# Minibinder design against a DPANN PUA-like domain protein

The target was the rRNA small subunit methyltransferase F RNA-binding PUA-like domain-containing protein from the DPANN group, possibly a single domain of it.

Target sequence: MDEKSSPKESLRILNTREKKGINQQVSSQWGCELDKSLVWLLSNKDKLYVADTGIGSMDFNKLKIDKIGLYVCTVSDKGVRLSIEGSQIIGPCANKNVVAVSDDELKVWFRGEDIEKTVDGCSGFVILKHDDDFIGCGKATEKGILNFVPKTRRVLSGD

Starting binder sequence: MKKLHLVFYPDGSIDPDPYPKGKRPMAVLDIDDIENASEKELKKLIKLMIKFAIKLYKKQKKRR

In silico complex, binder last:
């Protein structure tokens, strides 16, 4: 086989069918959808970025783009896990799998710790809400909510 | 040395350092092998990223 057809690109623009598939999963999880009018780019690590439509006119052969746009979620066969920014996009229109947290639970969350909280009526990936703010996406389990706050987004104690 | 990393923030700043504490990134741009990148295409891309960041900022402002 011709090895020229094995690209090393880490980022792929999604077509309409691929966007629809992801949005079906997002809708099943939270009852609303990501904006399909944007350009969607999926990394080789399954991270979904969204960017302005003008990006689609770029010659990606002349630029080795590793990441571009706003990171909104990770996509896998186990579901969609929103980034912090993704939760701020989907949270306002979500009608399920949204969990309110207390001031103390907010502190636990941003320290990078799981929240010891069981939530009836929610399952899988959940959006966390504190007051009017959407603060990220966790995973509901029998014992609590698993934390996915990246190390670089955590608040260190002792400040 | 070979990589360009830019993060666009809601306050309009652009920062080559990864994720300064206390800031919420709005958009990112990572380009490998900057030494061989087309300057024309890079300028075009930066302009588009600035326009995108401004659109995101305006949307956040309208919701508040």
């Amino acid at each position: 086989m011709d090895e020229k057809s094995s690209p090393k690109e880490s980022l792929r623009i999604l077509n309409t069918r691929e966007k629809k598939g992801i949005n079906q999963q997002v809708s099943s999880q939270w009852g609303c959808e990501l904006d399909k009018s944007l350009v969607w780019l999926l990394s080789n690590k399954d991270k979904l970025y969204v960017a302005d439509t003008g990006i689609g006119s770029m010659d990606f052969n002349k630029l080795k783009i590793d990441k571009i746009g706003l990171y909104v979620c990770t996509v896998s066969d186990k579901g969609v896990r929103l980034s912090i920014e993704g939760s701020q996009i989907i949270g306002p229109c979500a009608n399920k799998n949204v969990v309110a947290v207390s001031d103390d639970e907010l502190k636990v969350w941003f320290r990078g710790e799981d929240i010891e909280k069981t939530v009836d009526g929610c399952s899988g990936f959940v959006i966390l809400k504190h007051d009017d703010d959407f603060i990220g996406c966790g995973k509901a389990t029998e014992k609590g909510i698993l934390n996915f706050v990246p190390k670089t987004r955590r608040v260190l104690s002792g400040d | 040395m070979k990589k360009l990393h830019l993060v666009f923030y809601p306050d309009g700043s652009i920062d080559p350092d990864p994720y300064p504490k206390g800031k919420r990134p709005m958009a990112v741009l990572d380009i490998d092998d900057i030494e061989n990148a087309s300057e024309k295409e890079l300028k075009k891309l930066i302009k588009l990223m600035i326009k995108f960041a401004i659109k995101l900022y305006k949307k956040q402002k309208k919701r508040r």

All structures and binding effects here were computed rather than measured, and experiments might show otherwise.

## 1. D33G

The binder substitution D33G was predicted to strengthen binding and was kept. The starting design could not be placed reliably on the target, whereas this mutant could. G33, in a loop, made no stable contact itself, so glycine may have helped by allowing a backbone shape that larger residues disfavor.

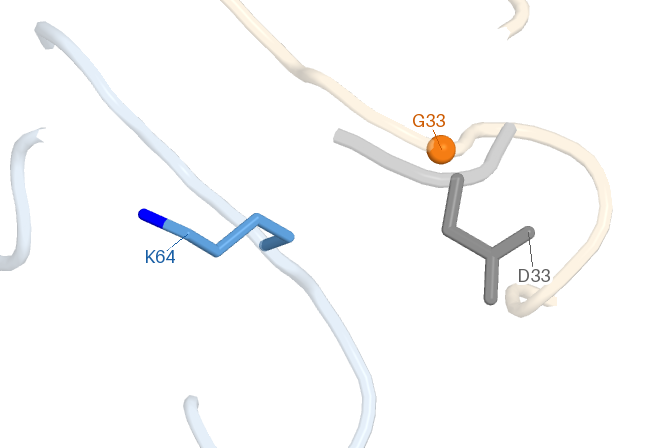
D33G beside target K64, with the old side chain in gray, the new one in orange and target residues in blue. Here and below, any dashes link polar atoms that lie close in one sampled model; the text goes by what most predictions agree on, which may be fewer bonds.

## 2. Q60L

Q60L was predicted to strengthen binding greatly and was carried forward. In the binder's helix, Q60 had found no lasting partner, but leucine rested against target I89. Pairing two nonpolar side chains probably buried surface that a polar amide covered poorly.

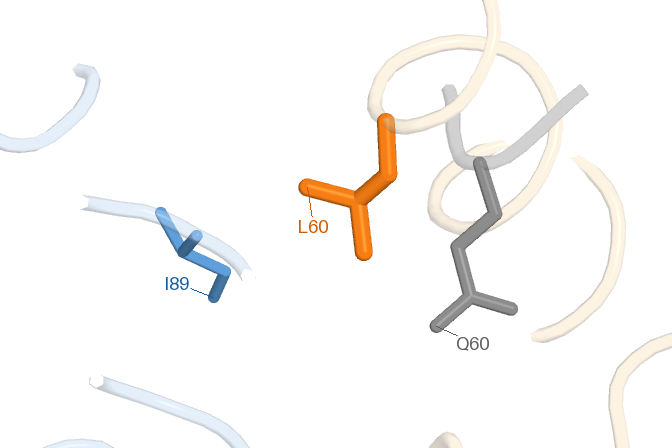
Q60L near target I89, with the old binder superimposed on the new pose.

## 3. V28S

V28S was expected to hurt considerably. This binder strand position retained its backbone hydrogen bond to target G69, but binder A37, L45 and L60 lost nonpolar contacts, even as M49 and F52 gained some. Serine favors strands less than valine does and may have supported the surrounding structure poorly.

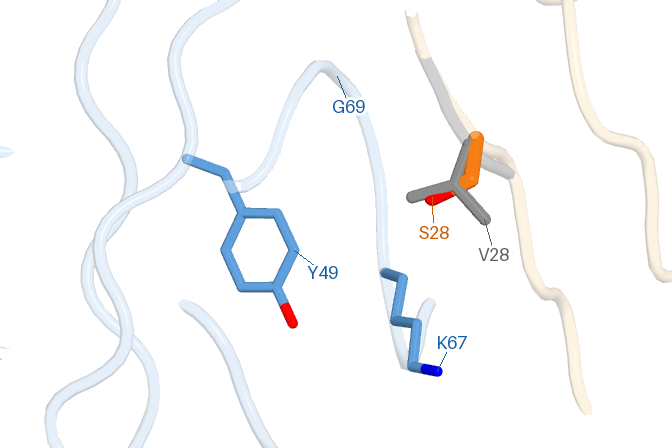
V28S with target Y49, K67 and G69.

## 4. M26I

M26I was predicted to be strongly deleterious. Methionine, on the same binder strand, had only grazed target L70, and isoleucine grazed both G69 and L70. So small a change in contacts did not explain the result.

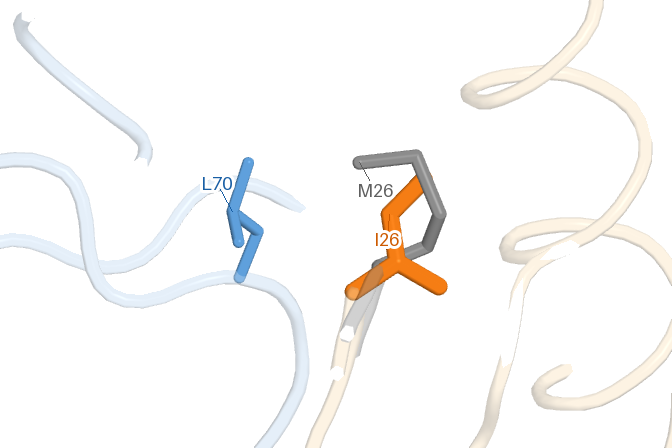
M26I next to target L70.

## 5. P25I+E41L

P25I+E41L was predicted to be beneficial, and both substitutions joined the best design so far. In a binder loop, P25 had brushed target L70, E85 and R153, while I25 settled against E85. In the helix, L41 lay against target M58, which glutamate had hardly reached. Binder Y19 also gained contact with target T152. Leucine plausibly suited methionine better than a charged group did, but neither substitution could be credited alone.

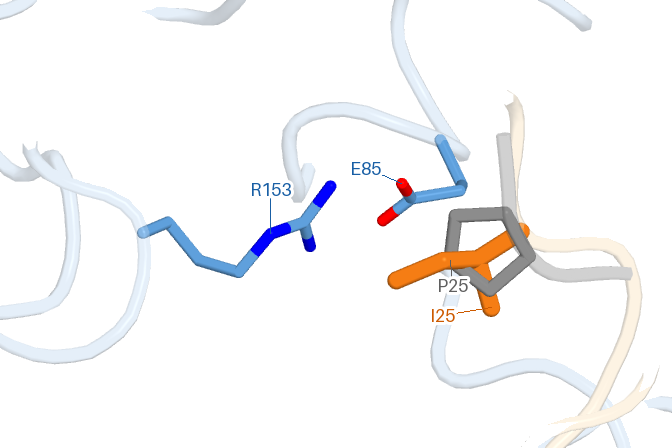
P25I with target E85 and R153.

## 6. L48I

The predicted effect of L48I was neutral, so leucine stayed. This helix position exchanged contacts with target G54 and I55 for contacts with D52 and M58. The surface apparently accommodated either shape of nonpolar side chain.

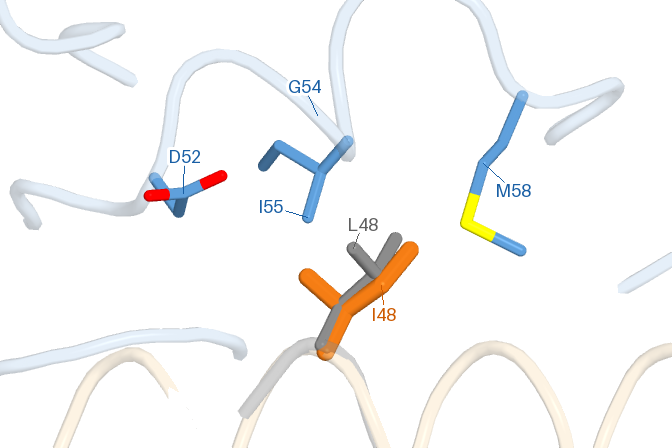
L48I among target D52, G54, I55 and M58.

## 7. V28K

V28K was predicted to weaken binding sharply. V28 had lain against target K67 while hydrogen-bonding to the G69 backbone, and the mutant had no reliable placement. Lysine may have been repelled by K67, though the failure of serine too suggested a broader need for valine's branched, nonpolar shape.

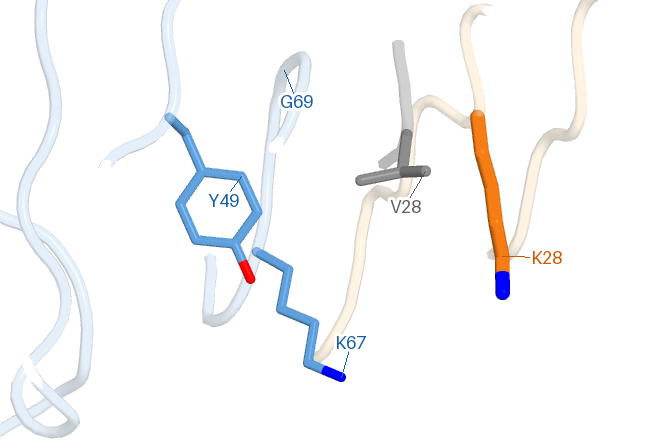
V28K with target Y49, K67 and G69.

## 8. I50L

I50L was expected to help and became part of the best design so far. Neither residue at this helix position made steady contact with the target. Elsewhere, binder P20 came against target R153, and K21 and K23 gained backbone hydrogen bonds to it, while salt bridges from binder D32 and K55 disappeared. Leucine, which favors helices, may have acted indirectly through the binder's fold.

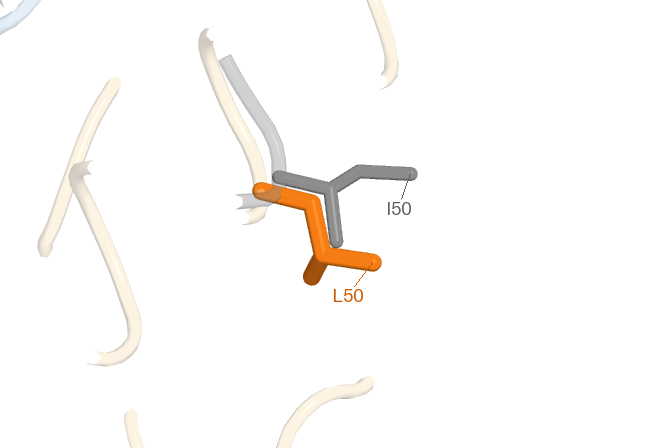
I50L, with no target residue near enough to be drawn.

## 9. F52N

F52N was predicted to be neutral and was not adopted. The ring of F52, on the binder's helix, had covered target L38, V50, A51, D52, G69 and L70. Asparagine instead touched D52 and I55 and hydrogen-bonded to the D52 backbone. That bond and a new salt bridge between binder D30 and target K67 may have offset the lost coverage.

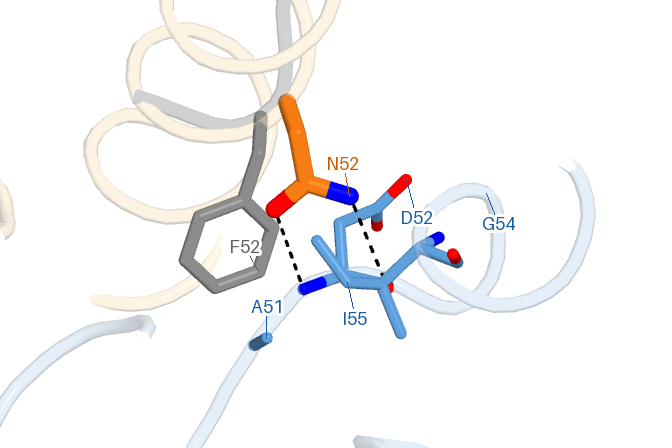
F52N with target A51, D52, G54 and I55, the old binder overlaid on the new pose.

## 10. F52L

F52L was predicted to weaken binding. Leucine reached only target L38, A51 and G69, and binder K21 lost its hydrogen bond to target R153. Leucine seemed to offer neither the ring's breadth nor asparagine's compensating polar bond, so being nonpolar was not enough here.

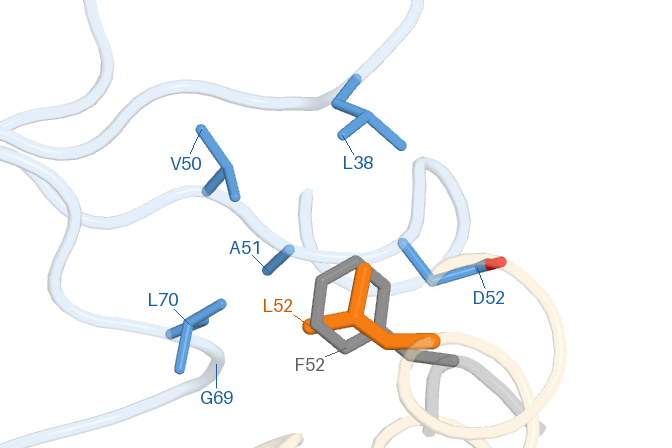
F52L among target L38, V50, A51, D52, G69 and L70.

## 11. G33I

G33I was expected to hurt badly. Glycine had skimmed target K62 and L63, whereas isoleucine skimmed K64 and I65, and the binder shifted. P20, K21 and K23 lost their hold on target R153, although R24 and I25 found new partners. A branched side chain probably restricted a loop that relied on glycine's freedom.

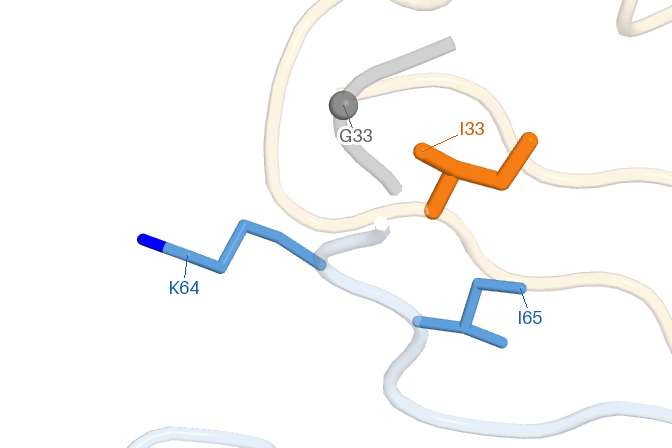
G33I near target K64 and I65, with the old binder superimposed on the new pose.

## 12. K23L+I25V

For K23L+I25V, the prediction was much weaker binding. Binder position 23 lost its backbone hydrogen bond to target R153 and only brushed Q88, while the shorter V25 left E85 and grazed L70. P20 and K21 also parted from R153. The loop appeared to loosen, but either substitution could have been responsible.

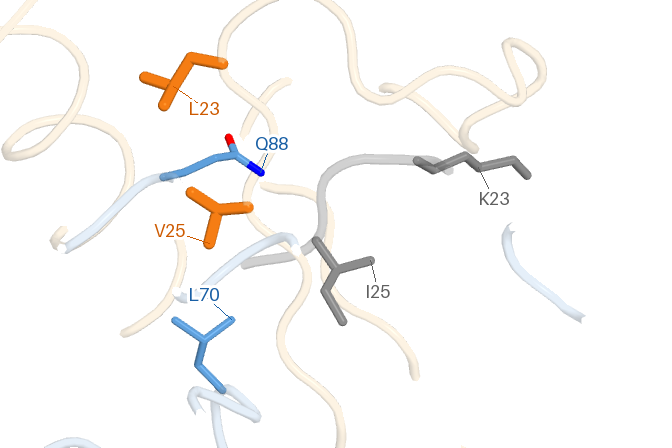
K23L+I25V with target L70 and Q88, the old binder overlaid on the new pose.

## 13. L29S+L41M

L29S+L41M was predicted to be highly deleterious. On the binder's strand, serine gave up the contact L29 had made with target I68, and in the helix M41 met target L63 instead of M58. Hydrogen bonds from binder K21 and K23 to target R153 also vanished. Uncovering I68 was a plausible cost, though the two effects were not separated.

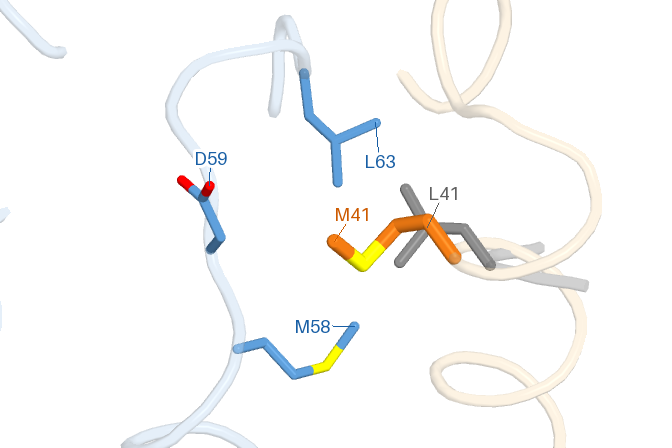
L41M with target M58, D59 and L63.

## 14. L45Y

L45Y was predicted to weaken binding substantially. From the binder's helix, leucine had fitted against target M58 and F60. Tyrosine kept M58, traded F60 for L63 and hydrogen-bonded to the D59 backbone, but binder I31 left target I65 and K21 lost its bond to R153. The larger ring may have displaced its neighbors at a cost the new bond could not repay.

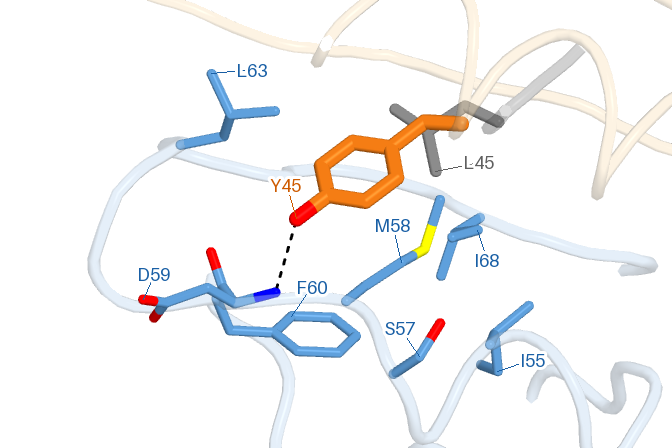
L45Y surrounded by target I55, S57, M58, D59, F60, L63 and I68.

## 15. G33D

Restoring the original aspartate with G33D was expected to hurt greatly. D33 made only glancing contact with target K64, and nearby binder I31 and A37 lost target I65 and L63, respectively. With both aspartate and isoleucine disfavored, glycine's value most likely lay in the loop shape it permitted.

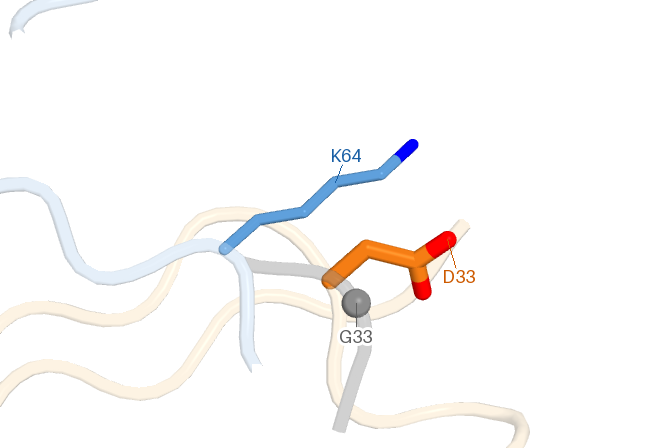
G33D beside target K64.

## 16. P20K

P20K was predicted to be severely deleterious. Proline had rested against target R153, but lysine found no stable partner, and binder Y19, K21 and K23 lost contacts with target T152 or R153. Proline's rigidity may have organized this loop, and a positive charge was probably a poor neighbor for arginine.

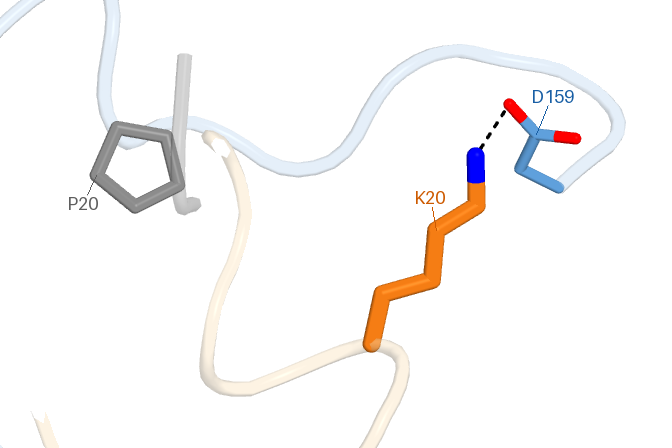
P20K with target D159, the old binder superimposed on the new pose.

## 17. K21N+I25L

K21N+I25L was predicted to weaken binding markedly. Binder position 21 lost its backbone hydrogen bonds to target T152 and R153, and neighboring Y19 and K23 lost contacts with that target segment. L25 still lay against target E85 and added a backbone hydrogen bond to Q88. The contacts pointed toward K21N, but this pair alone could not establish that.

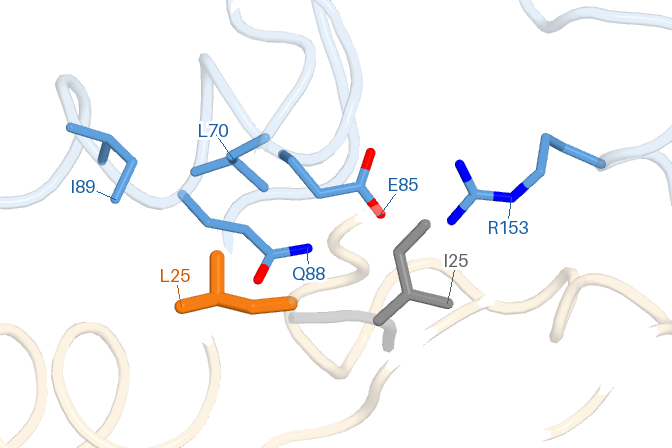
I25L with target L70, E85, Q88, I89 and R153.

## 18. I31K+K51R

I31K+K51R was expected to do major harm, and the mutant could not be positioned with confidence. Binder I31, on the strand, had contacted target I65, and K51, in the helix, had formed a salt bridge with target D52. Arginine preserved the charge, making lysine at a nonpolar site the likelier cause, though neither was tried alone.

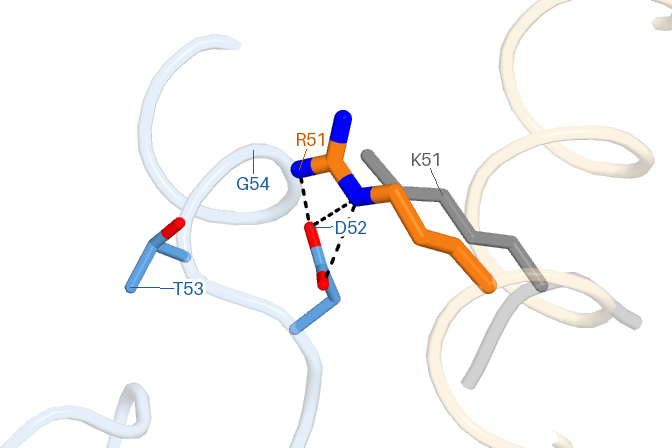
K51R near target D52, T53 and G54.

## 19. K21N

K21N alone was predicted to be strongly deleterious. Asparagine again lost the hydrogen bonds to target T152 and R153, showing that this substitution could cause a large drop without I25L. Because those bonds involved backbone, the side chain may have mattered by setting the loop's conformation.

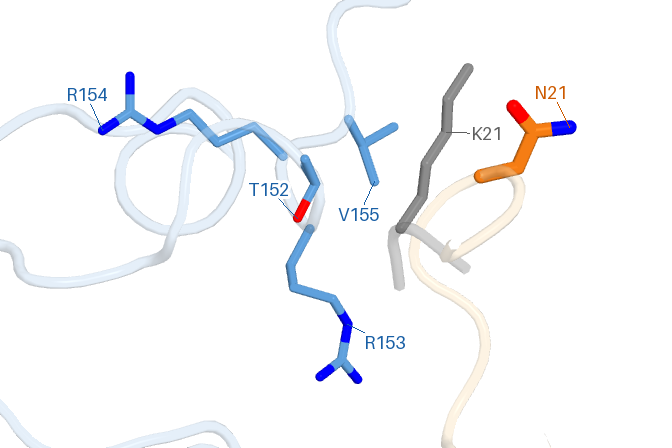
K21N with target T152, R153, R154 and V155.

## What the predictions favor

The best design overall came from mutant 8 and carried P25I+D33G+E41L+I50L+Q60L. It had a confidently modelled interface and was predicted to bind far better than the start.

Final binder sequence: MKKLHLVFYPDGSIDPDPYPKGKRIMAVLDIDGIENASEKLLKKLIKLMLKFAIKLYKKLKKRR

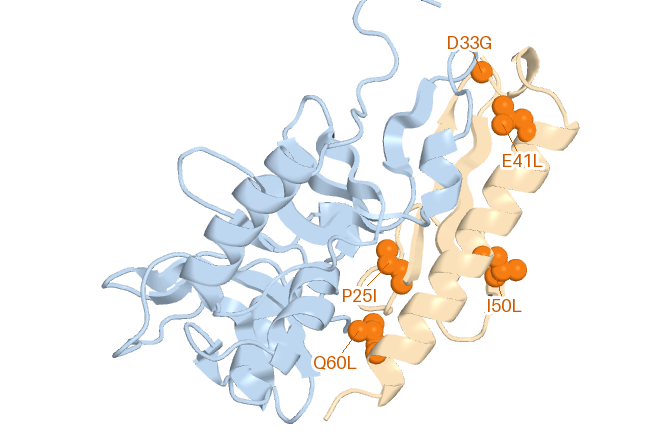
The final complex, with the target in pale blue, the binder in pale orange and side chains that differ from the start as orange spheres.

The predictions favored a binder strand running along target K64 to G69, held by backbone hydrogen bonds from V28, D30 and D32. Nonpolar side chains suited this strand: V28 against target K67, L29 against I68 and I31 against I65.

On the helix, they favored aliphatic residues at binder positions 41, 45 and 48 around target M58, and leucine at 60 against target I89. Binder K51 and K59 paired with target D52 and D35. Position 52 accepted a broad aromatic ring or a hydrogen-bonding asparagine, but fared worse with leucine.

The binder loop at target T152 and R153 did best with P20 and K21 intact, and G33 and L50 appeared to help indirectly. Changes to avoid were polar residues at 28, isoleucine at 26, tyrosine at 45 and either aspartate or isoleucine at 33. Polar residues at 29 and 31 were also suspect, although they were tried only alongside other substitutions.